# Designing a minibinder against ribose 5-phosphate isomerase B

The binder covered a patch of ribose 5-phosphate isomerase B, from the DPANN group of archaea, made up of one face of a helix and the neighbouring strands and loops. Charged and polar side chains lay among nonpolar ones across this surface.

Target sequence: MNKKIFIASDHAGFLAKQDIKEILLELGYEFEDLGPFNEDSVDFPIYAKKVAQKVQDNFNLSFGILICGSGNGMAIAANKFRGIRANLGYDEYSAKFSRLDNDANILTLRAREFDHSNYRKIIETFLTTEFSGLARHQRRIEQVTQMMEEN

Starting sequence of the 71-residue minibinder: SEAEQDQAMINALLVIAFKYMRRSRETGDKKEKKELRKEYNKVDKRASAMYKEKDKKQARKMRKEEMAKGQ

Computed backbone of the complex, before any changes:
């Protein structure tokens, strides 16, 4: 069963986002593009919020994908939202273990100074890797969640 | 099914949008580029609207199925 994908970027990630949407269609995933719809300068936290809230509203039934220049800002902003576990997928390995160990629900991607031909493998690996379900991984995720609740 | 037909239409619109986007990247003519991006946006917005309507239909269907099962 394919989870629905919510995708957004800032202006630096706009063209990358279009390439990624084409990859998602080719892989057979349903997705909703939450913007922006041109290359005009925008503030990335606005779009991180849009995706994070959709993933919260569709918890365990969806993934998010967020693209900005480095991918770092999107991860920082998305991780401010309860239940969101966002990671920068800079290669296949990081994408795999964000899912396997950490049950990540949002993938962030670098657009600038990055070979866009790498997106397909990173995205496919993220979307097809299941969470391990190991007790130690679940416990550590709960500890990270508790940090949010306490602060 | 209606959901499969809706998804097929959405996919067809996305293919059209991707063609407009690719052509807009390939042209050196600023006027043609702007027009192609405008067409892209029009088709992409239609696809997004159809996704939202499909999601609403699916949510209604799931509520009806849950009520029928007594869950």

All structures and changes in binding described here were computed, and none was measured. A script chose the mutations, always in the binder. Each variant was compared with its parent, the best design up to that point, and only a predicted gain was carried forward.

1. Phe18Leu, in the binder's first helix, was predicted to strengthen binding greatly. The starting design had no reliable placement on the target, whereas the variant settled with Leu18 against Gln18, Lys21 and Glu22 of the target helix. Those residues have polar tips, but their carbon stems can cradle a nonpolar side chain. Leucine probably suited that space better than a broad, rigid ring. This variant became the parent.

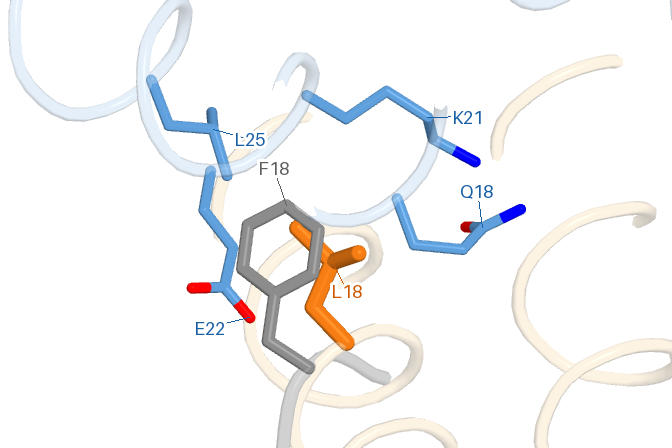
Phe18Leu beside target Gln18, Lys21, Glu22 and Leu25, with the old side chain in gray, the new one in orange and target residues in blue. Each close-up shows one of several predicted models, with close polar atoms joined by dashes; the text counts only contacts that most of the models share.

2. Val15Glu, a turn earlier in the same helix, was predicted to weaken binding. Valine had only grazed target Leu25, and the longer glutamate rested against it. Elsewhere, binder Ser48 gained a hydrogen bond to the backbone of target Asp33, while binder Tyr40 lost one to target Lys21. Placing a charge beside a leucine may have cost more than the added contact returned.

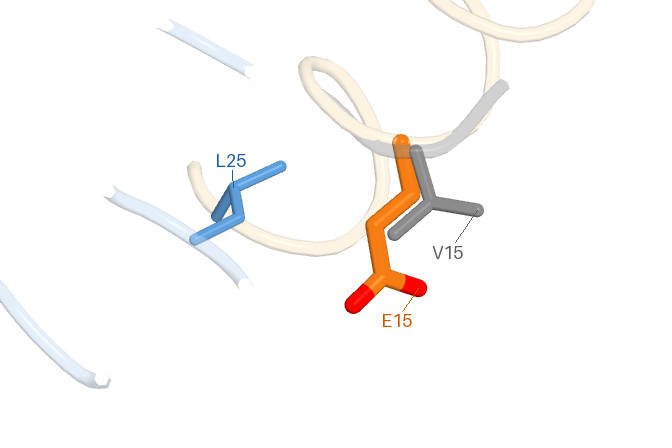
Val15Glu next to target Leu25.

3. Gln7Arg/Leu18Met, both in the first helix, brought a large predicted loss. Arginine kept little of the glutamine's contact with target Glu30. Methionine still lay against target Lys21 and Glu22, but reached Leu25 in place of Gln18. A flexible, unbranched chain might have filled the leucine's site less snugly, although this variant could not separate the two mutations.

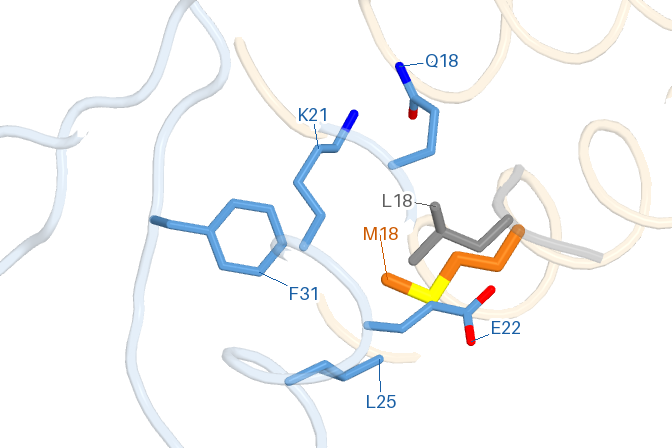
Leu18Met among target Gln18, Lys21, Glu22, Leu25 and Phe31.

4. With Leu14Ile/Arg25Gln, again in the first helix, the binder was predicted to bind much more weakly. Isoleucine touched target Leu25 and Phe31, as leucine had. Arg25 had lain along target Leu15 and formed a salt bridge with target Asp19, but the shorter, neutral glutamine lost the bridge and scarcely reached Leu15. That was the more visible damage, though isoleucine's different branching could also have contributed.

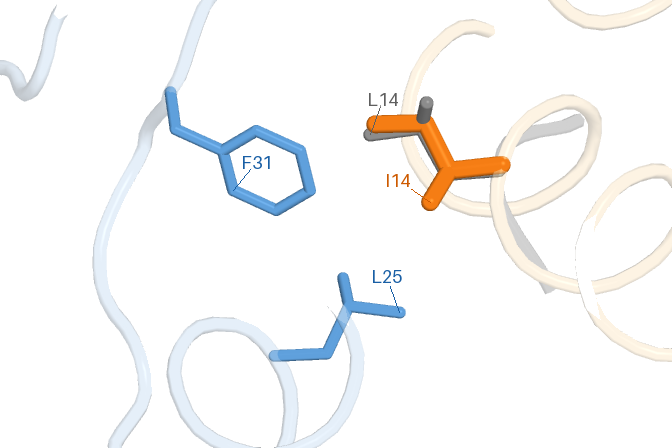
Leu14Ile beside target Leu25 and Phe31.

5. Leu18Glu was predicted to be very harmful. The leucine's contacts with target Gln18, Lys21 and Glu22 gave way to a complex with no dependable arrangement. Glutamate would have to shed water to occupy this site and would sit near the like charge of target Glu22, penalties that nearby Lys21 apparently could not offset.

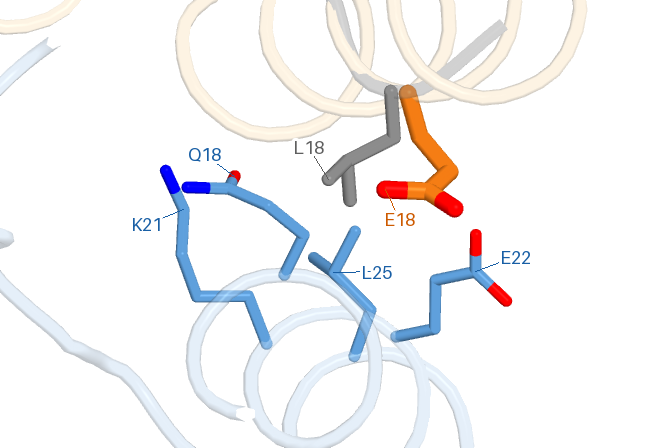
Leu18Glu laid onto the parent's pose, with target Gln18, Lys21, Glu22 and Leu25.

6. Met21Phe, in the first helix, was predicted to weaken binding sharply. Methionine had nestled against target Phe14 and Gln18, and the ring kept both partners while adding target Leu15. However, binder Arg25 lost its own contact with Leu15, and binder Tyr40 lost its hydrogen bond to target Lys21. The stiffer, bulkier side chain seemed to gain contact at its neighbours' expense.

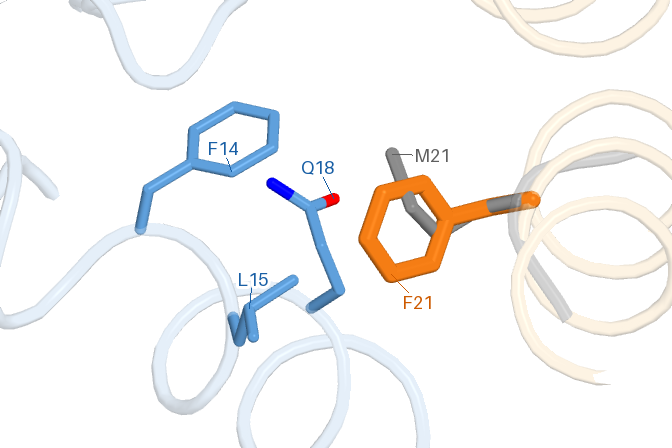
Met21Phe with target Phe14, Leu15 and Gln18.

7. Val15Glu/Asn41Arg gave a predicted gain. Glu15, like valine, only brushed target Leu25, and the hydrogen bond from binder Tyr40 to target Lys21 disappeared. In the second helix, Asn41 had hardly reached Phe37 in a target loop, whereas arginine lay against it. Arginine's long stem and flat, charged end are well suited to an aromatic ring. Since Val15Glu alone had been unfavorable in the same parent, the benefit probably came from Arg41. Both mutations passed into the new parent.

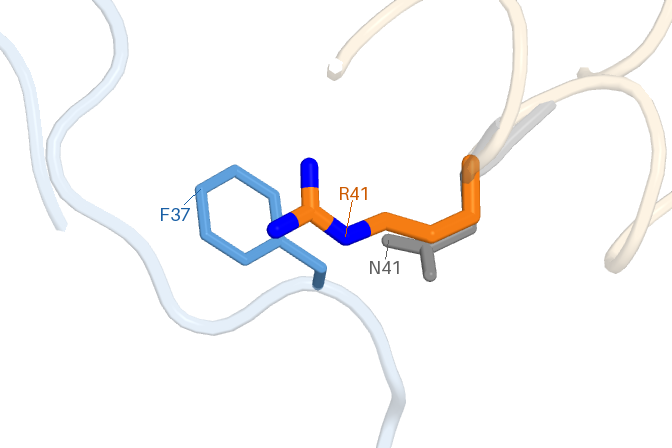
Asn41Arg beside target Phe37.

8. Gln7Arg on its own was predicted to be harmless, but no help. The side chain exchanged its contact with target Glu30 for a hydrogen bond to the backbone of target Gly28, and binder Leu18 slipped away from target Gln18. This tolerance, albeit in a newer parent, pointed to Leu18Met as the likelier cause of the loss in variant 3.

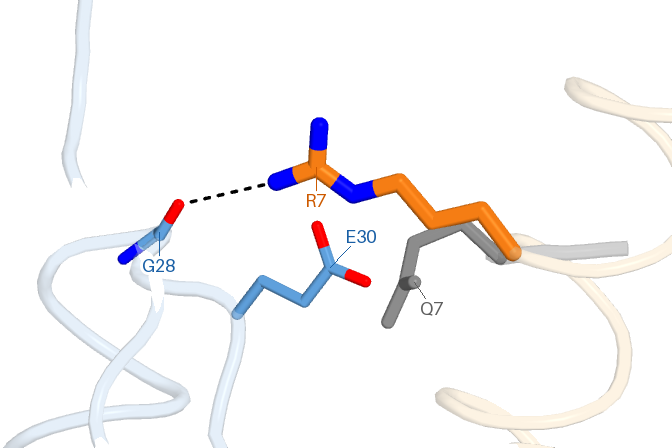
Gln7Arg near target Gly28 and Glu30.

9. Leu18Phe, which restored the starting residue, produced a large predicted loss. Leucine had been seated on target Gln18, Lys21 and Glu22, but with the ring back the binder could no longer be placed with confidence. Evidently Arg41 could not make up for a poor fit here.

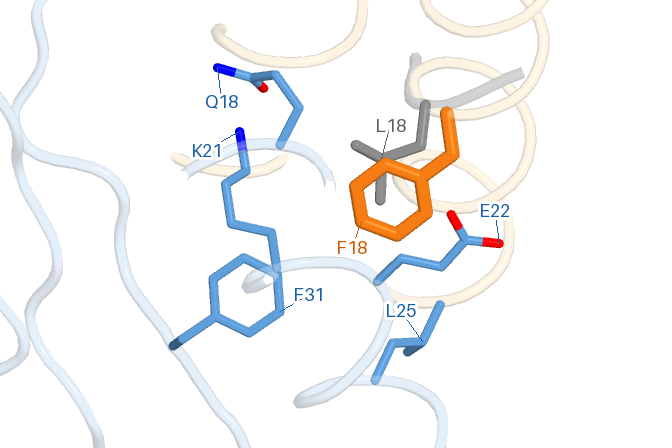
Leu18Phe with target Gln18, Lys21, Glu22, Leu25 and Phe31.

10. Glu15Tyr/Arg22Ala, both in the first helix, left predicted binding about the same. Tyrosine lay against target Leu25, which glutamate had only skimmed. Alanine gave up the arginine's salt bridge to target Glu22 and made no lasting contact. Either the two effects cancelled or neither mattered much.

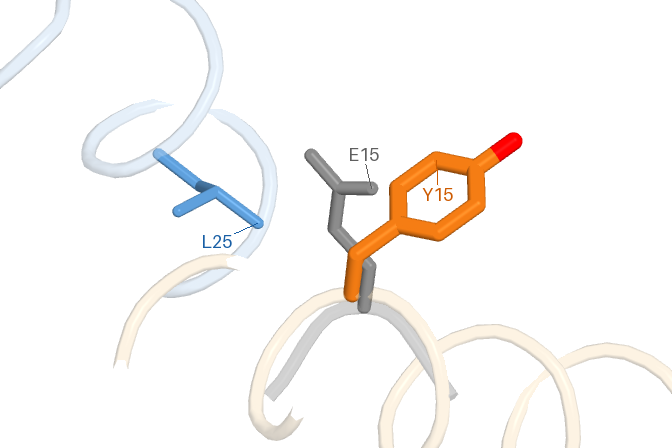
Glu15Tyr next to target Leu25.

11. Tyr51Thr, in the second helix, was predicted to be helpful. Tyrosine had rested on Lys4 and Phe31 in the target's strands and hydrogen-bonded to the Phe31 backbone, while threonine made only glancing contact with either. Farther away, binder Arg22 gained a salt bridge to target Asp19. The local contacts did not explain the gain, but removing the bulky ring may have let the binder settle better along the target helix. This variant became the parent.

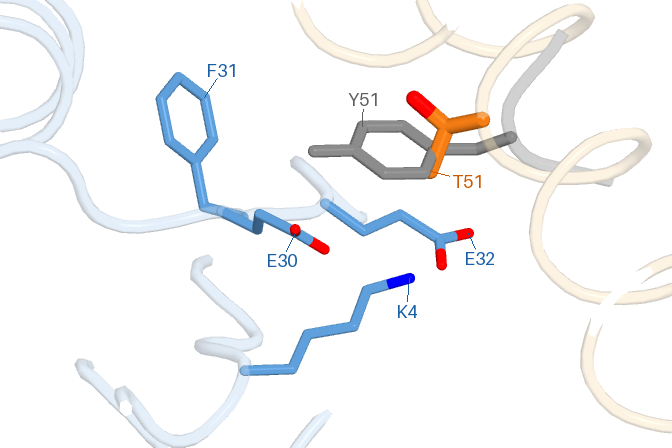
Tyr51Thr with target Lys4, Glu30, Phe31 and Glu32.

12. Leu18Phe, tried in this new parent, was again predicted to bind much more weakly. The ring kept target Lys21 and Glu22 but traded Gln18 for Leu25, as methionine had. The binder shifted on the target, and its Arg22 lost the salt bridge to target Asp19. Phenylalanine appeared to fit only by displacing the binder.

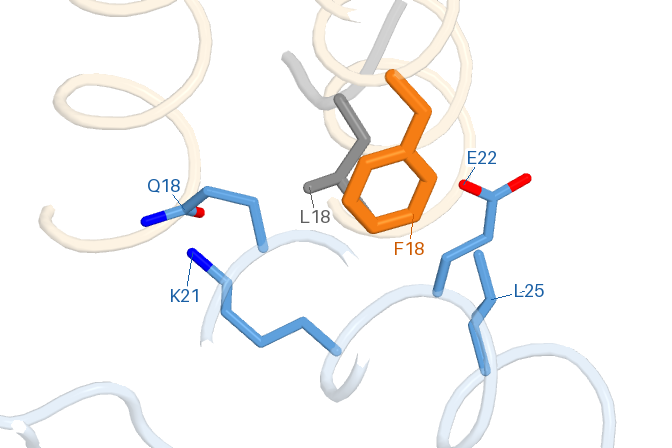
Leu18Phe beside target Gln18, Lys21, Glu22 and Leu25.

13. Arg25Asn/Tyr40Phe, one mutation in each helix, was predicted to be very harmful, and no trustworthy binding arrangement emerged. In the parent, Arg25 had engaged target Leu15 and Asp19, while Tyr40 had leaned on target Gln18 and hydrogen-bonded to it. Asparagine lacks arginine's reach and charge, and phenylalanine lacks tyrosine's hydroxyl. Either change, or both, could have been responsible.

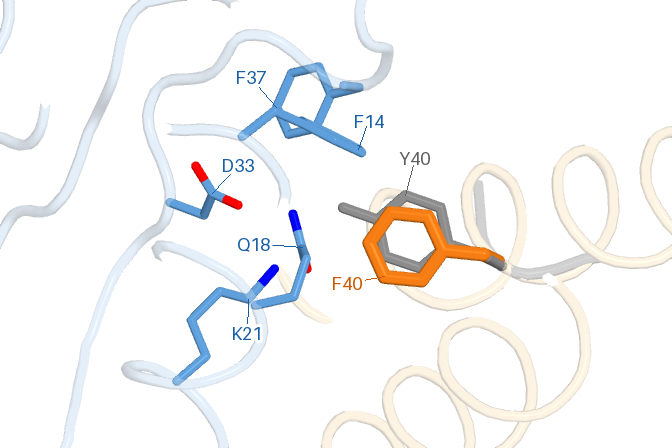
Tyr40Phe laid onto the parent's pose, with target Phe14, Gln18, Lys21, Asp33 and Phe37.

14. Met21Phe was predicted to weaken binding in this parent too, though less severely than in variant 6. The ring again added target Leu15 to methionine's partners, Phe14 and Gln18, and this time binder Arg22 lost its bridge to target Asp19. In both backgrounds, the extra bulk seemed to disturb contacts nearby.

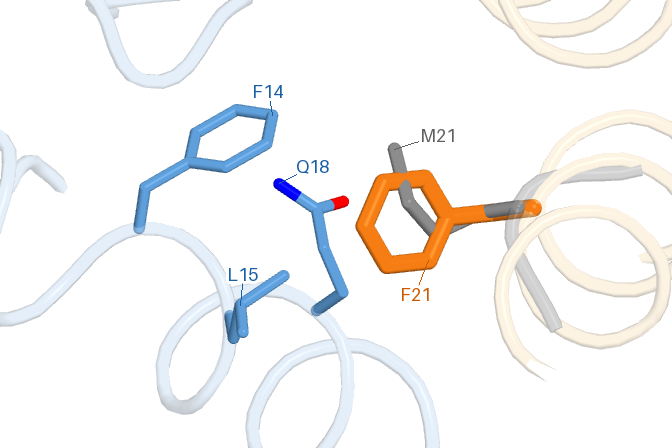
Met21Phe against target Phe14, Leu15 and Gln18.

15. A large predicted loss followed Leu18Asn. Without the leucine on target Gln18, Lys21 and Glu22, the binder's position became uncertain. Asparagine is close to leucine in size and branches at the same carbon, but it is polar, which suggested that this site needed a nonpolar surface as well as the proper shape.

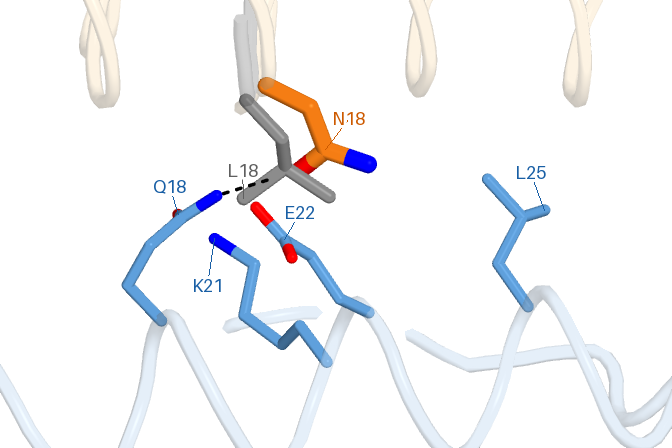
Leu18Asn among target Gln18, Lys21, Glu22 and Leu25.

16. Leu18Lys/Tyr40Phe was predicted to weaken binding greatly, and the model offered no convincing placement. Lysine put a charge where leucine had fitted among target Gln18, Lys21 and Glu22, and phenylalanine removed the hydroxyl that had bonded to Gln18. Earlier substitutions at binder position 18 made lysine a plausible cause, but the effect of Tyr40Phe by itself remained unknown.

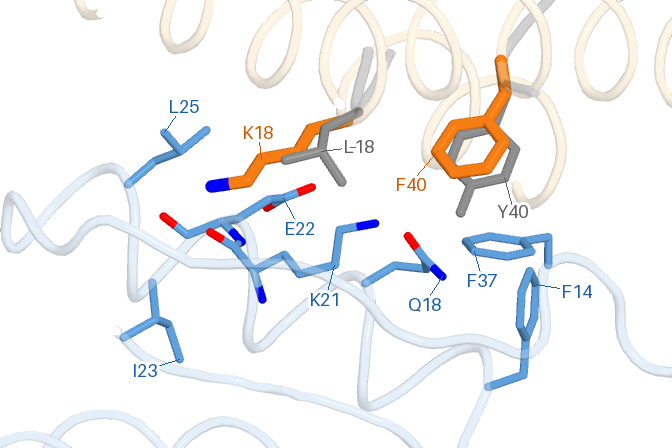
Leu18Lys/Tyr40Phe laid onto the parent's pose, with nearby target residues including Gln18, Lys21, Glu22 and Phe37.

17. Asn11Phe, in the first helix, was predicted to make little difference to binding. Asparagine had touched target Leu25, and the ring extended that contact to target Gly28, Tyr29 and Glu30. Meanwhile binder Leu14 lost its hold on Leu25, so the new packing may simply have replaced the old.

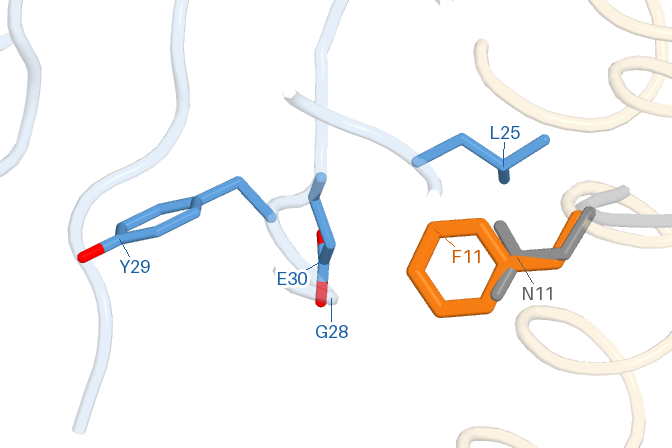
Asn11Phe with target Leu25, Gly28, Tyr29 and Glu30.

18. Asp55Gly, in the second helix, was predicted to be neutral. Aspartate had formed a salt bridge with target Lys4 but also sat near the like charge of target Glu32. Glycine had no persistent contact, and binder Thr51 came to rest against Glu32. Removing an attraction together with a repulsion probably left the balance unchanged.

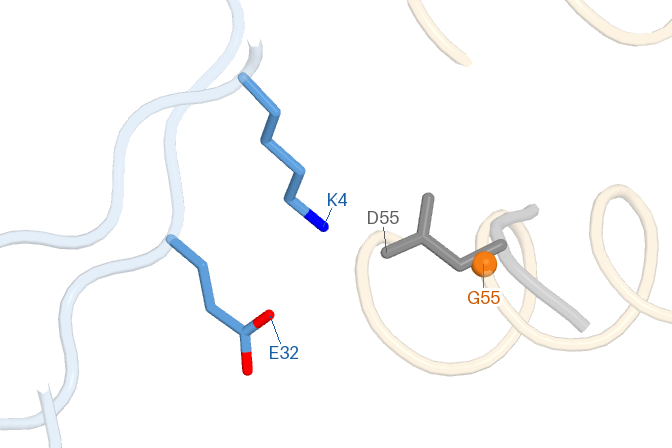
Asp55Gly near target Lys4 and Glu32.

19. With Arg25Ser, the binder was predicted to bind far more weakly. Serine scarcely reached target Leu15 and could not replace the salt bridge to target Asp19, and binder Arg22 lost its bridge to Asp19 as well. This single mutation showed the predicted importance of Arg25, supporting the idea that its removal had also hurt variants 4 and 13.

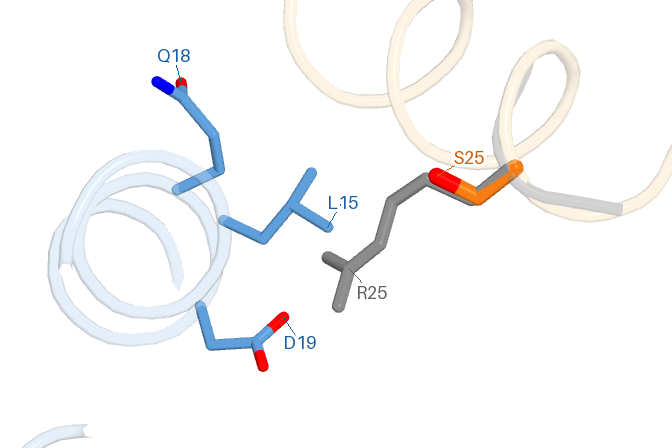
Arg25Ser beside target Leu15, Gln18 and Asp19.

The best design overall was variant 11, which carried Val15Glu/Phe18Leu/Asn41Arg/Tyr51Thr. It was predicted to bind far more tightly than the starting design, and its interface was modelled with confidence.

Final sequence: SEAEQDQAMINALLEIALKYMRRSRETGDKKEKKELRKEYRKVDKRASAMTKEKDKKQARKMRKEEMAKGQ

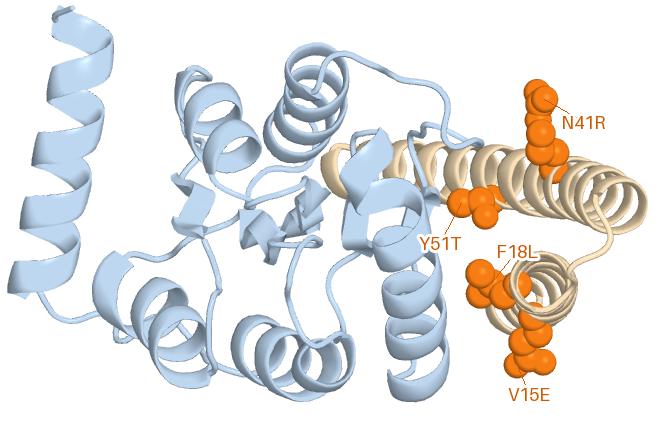
The whole final complex, with the target in pale blue, the binder in pale orange and side chains that differ from the start as orange spheres.

For this target, the predictions favored a binder anchored on the exposed helix. At binder position 18 they called for leucine, compact and nonpolar, against target Gln18, Lys21 and Glu22, and every aromatic, unbranched, polar or charged alternative tried was disfavored. Position 25 favored arginine, long enough to lie on target Leu15 and pair with Asp19, over short neutral residues. Position 21 favored flexible methionine over phenylalanine against target Phe14 and Gln18. Binder Leu14 on target Leu25 and Phe31, and binder Tyr40 on target Gln18, supported this core, although neither was changed alone.

In the second helix, the predictions favored arginine at 41 and the smaller threonine over tyrosine at 51, though neither made a prominent contact in the final model. Salt bridges surrounded the core, linking binder Arg22 to target Asp19 and Glu22, binder Arg37 to target Glu39, binder Asp44 to target Lys21, and binder Lys54 to target Glu30. Binder positions 7, 11 and 55 tolerated the changes tried singly. The things to avoid, by these predictions, were polarity at position 18, a shortened, uncharged side chain at 25, and rings at 18 or 21 that reached new partners while disturbing established contacts.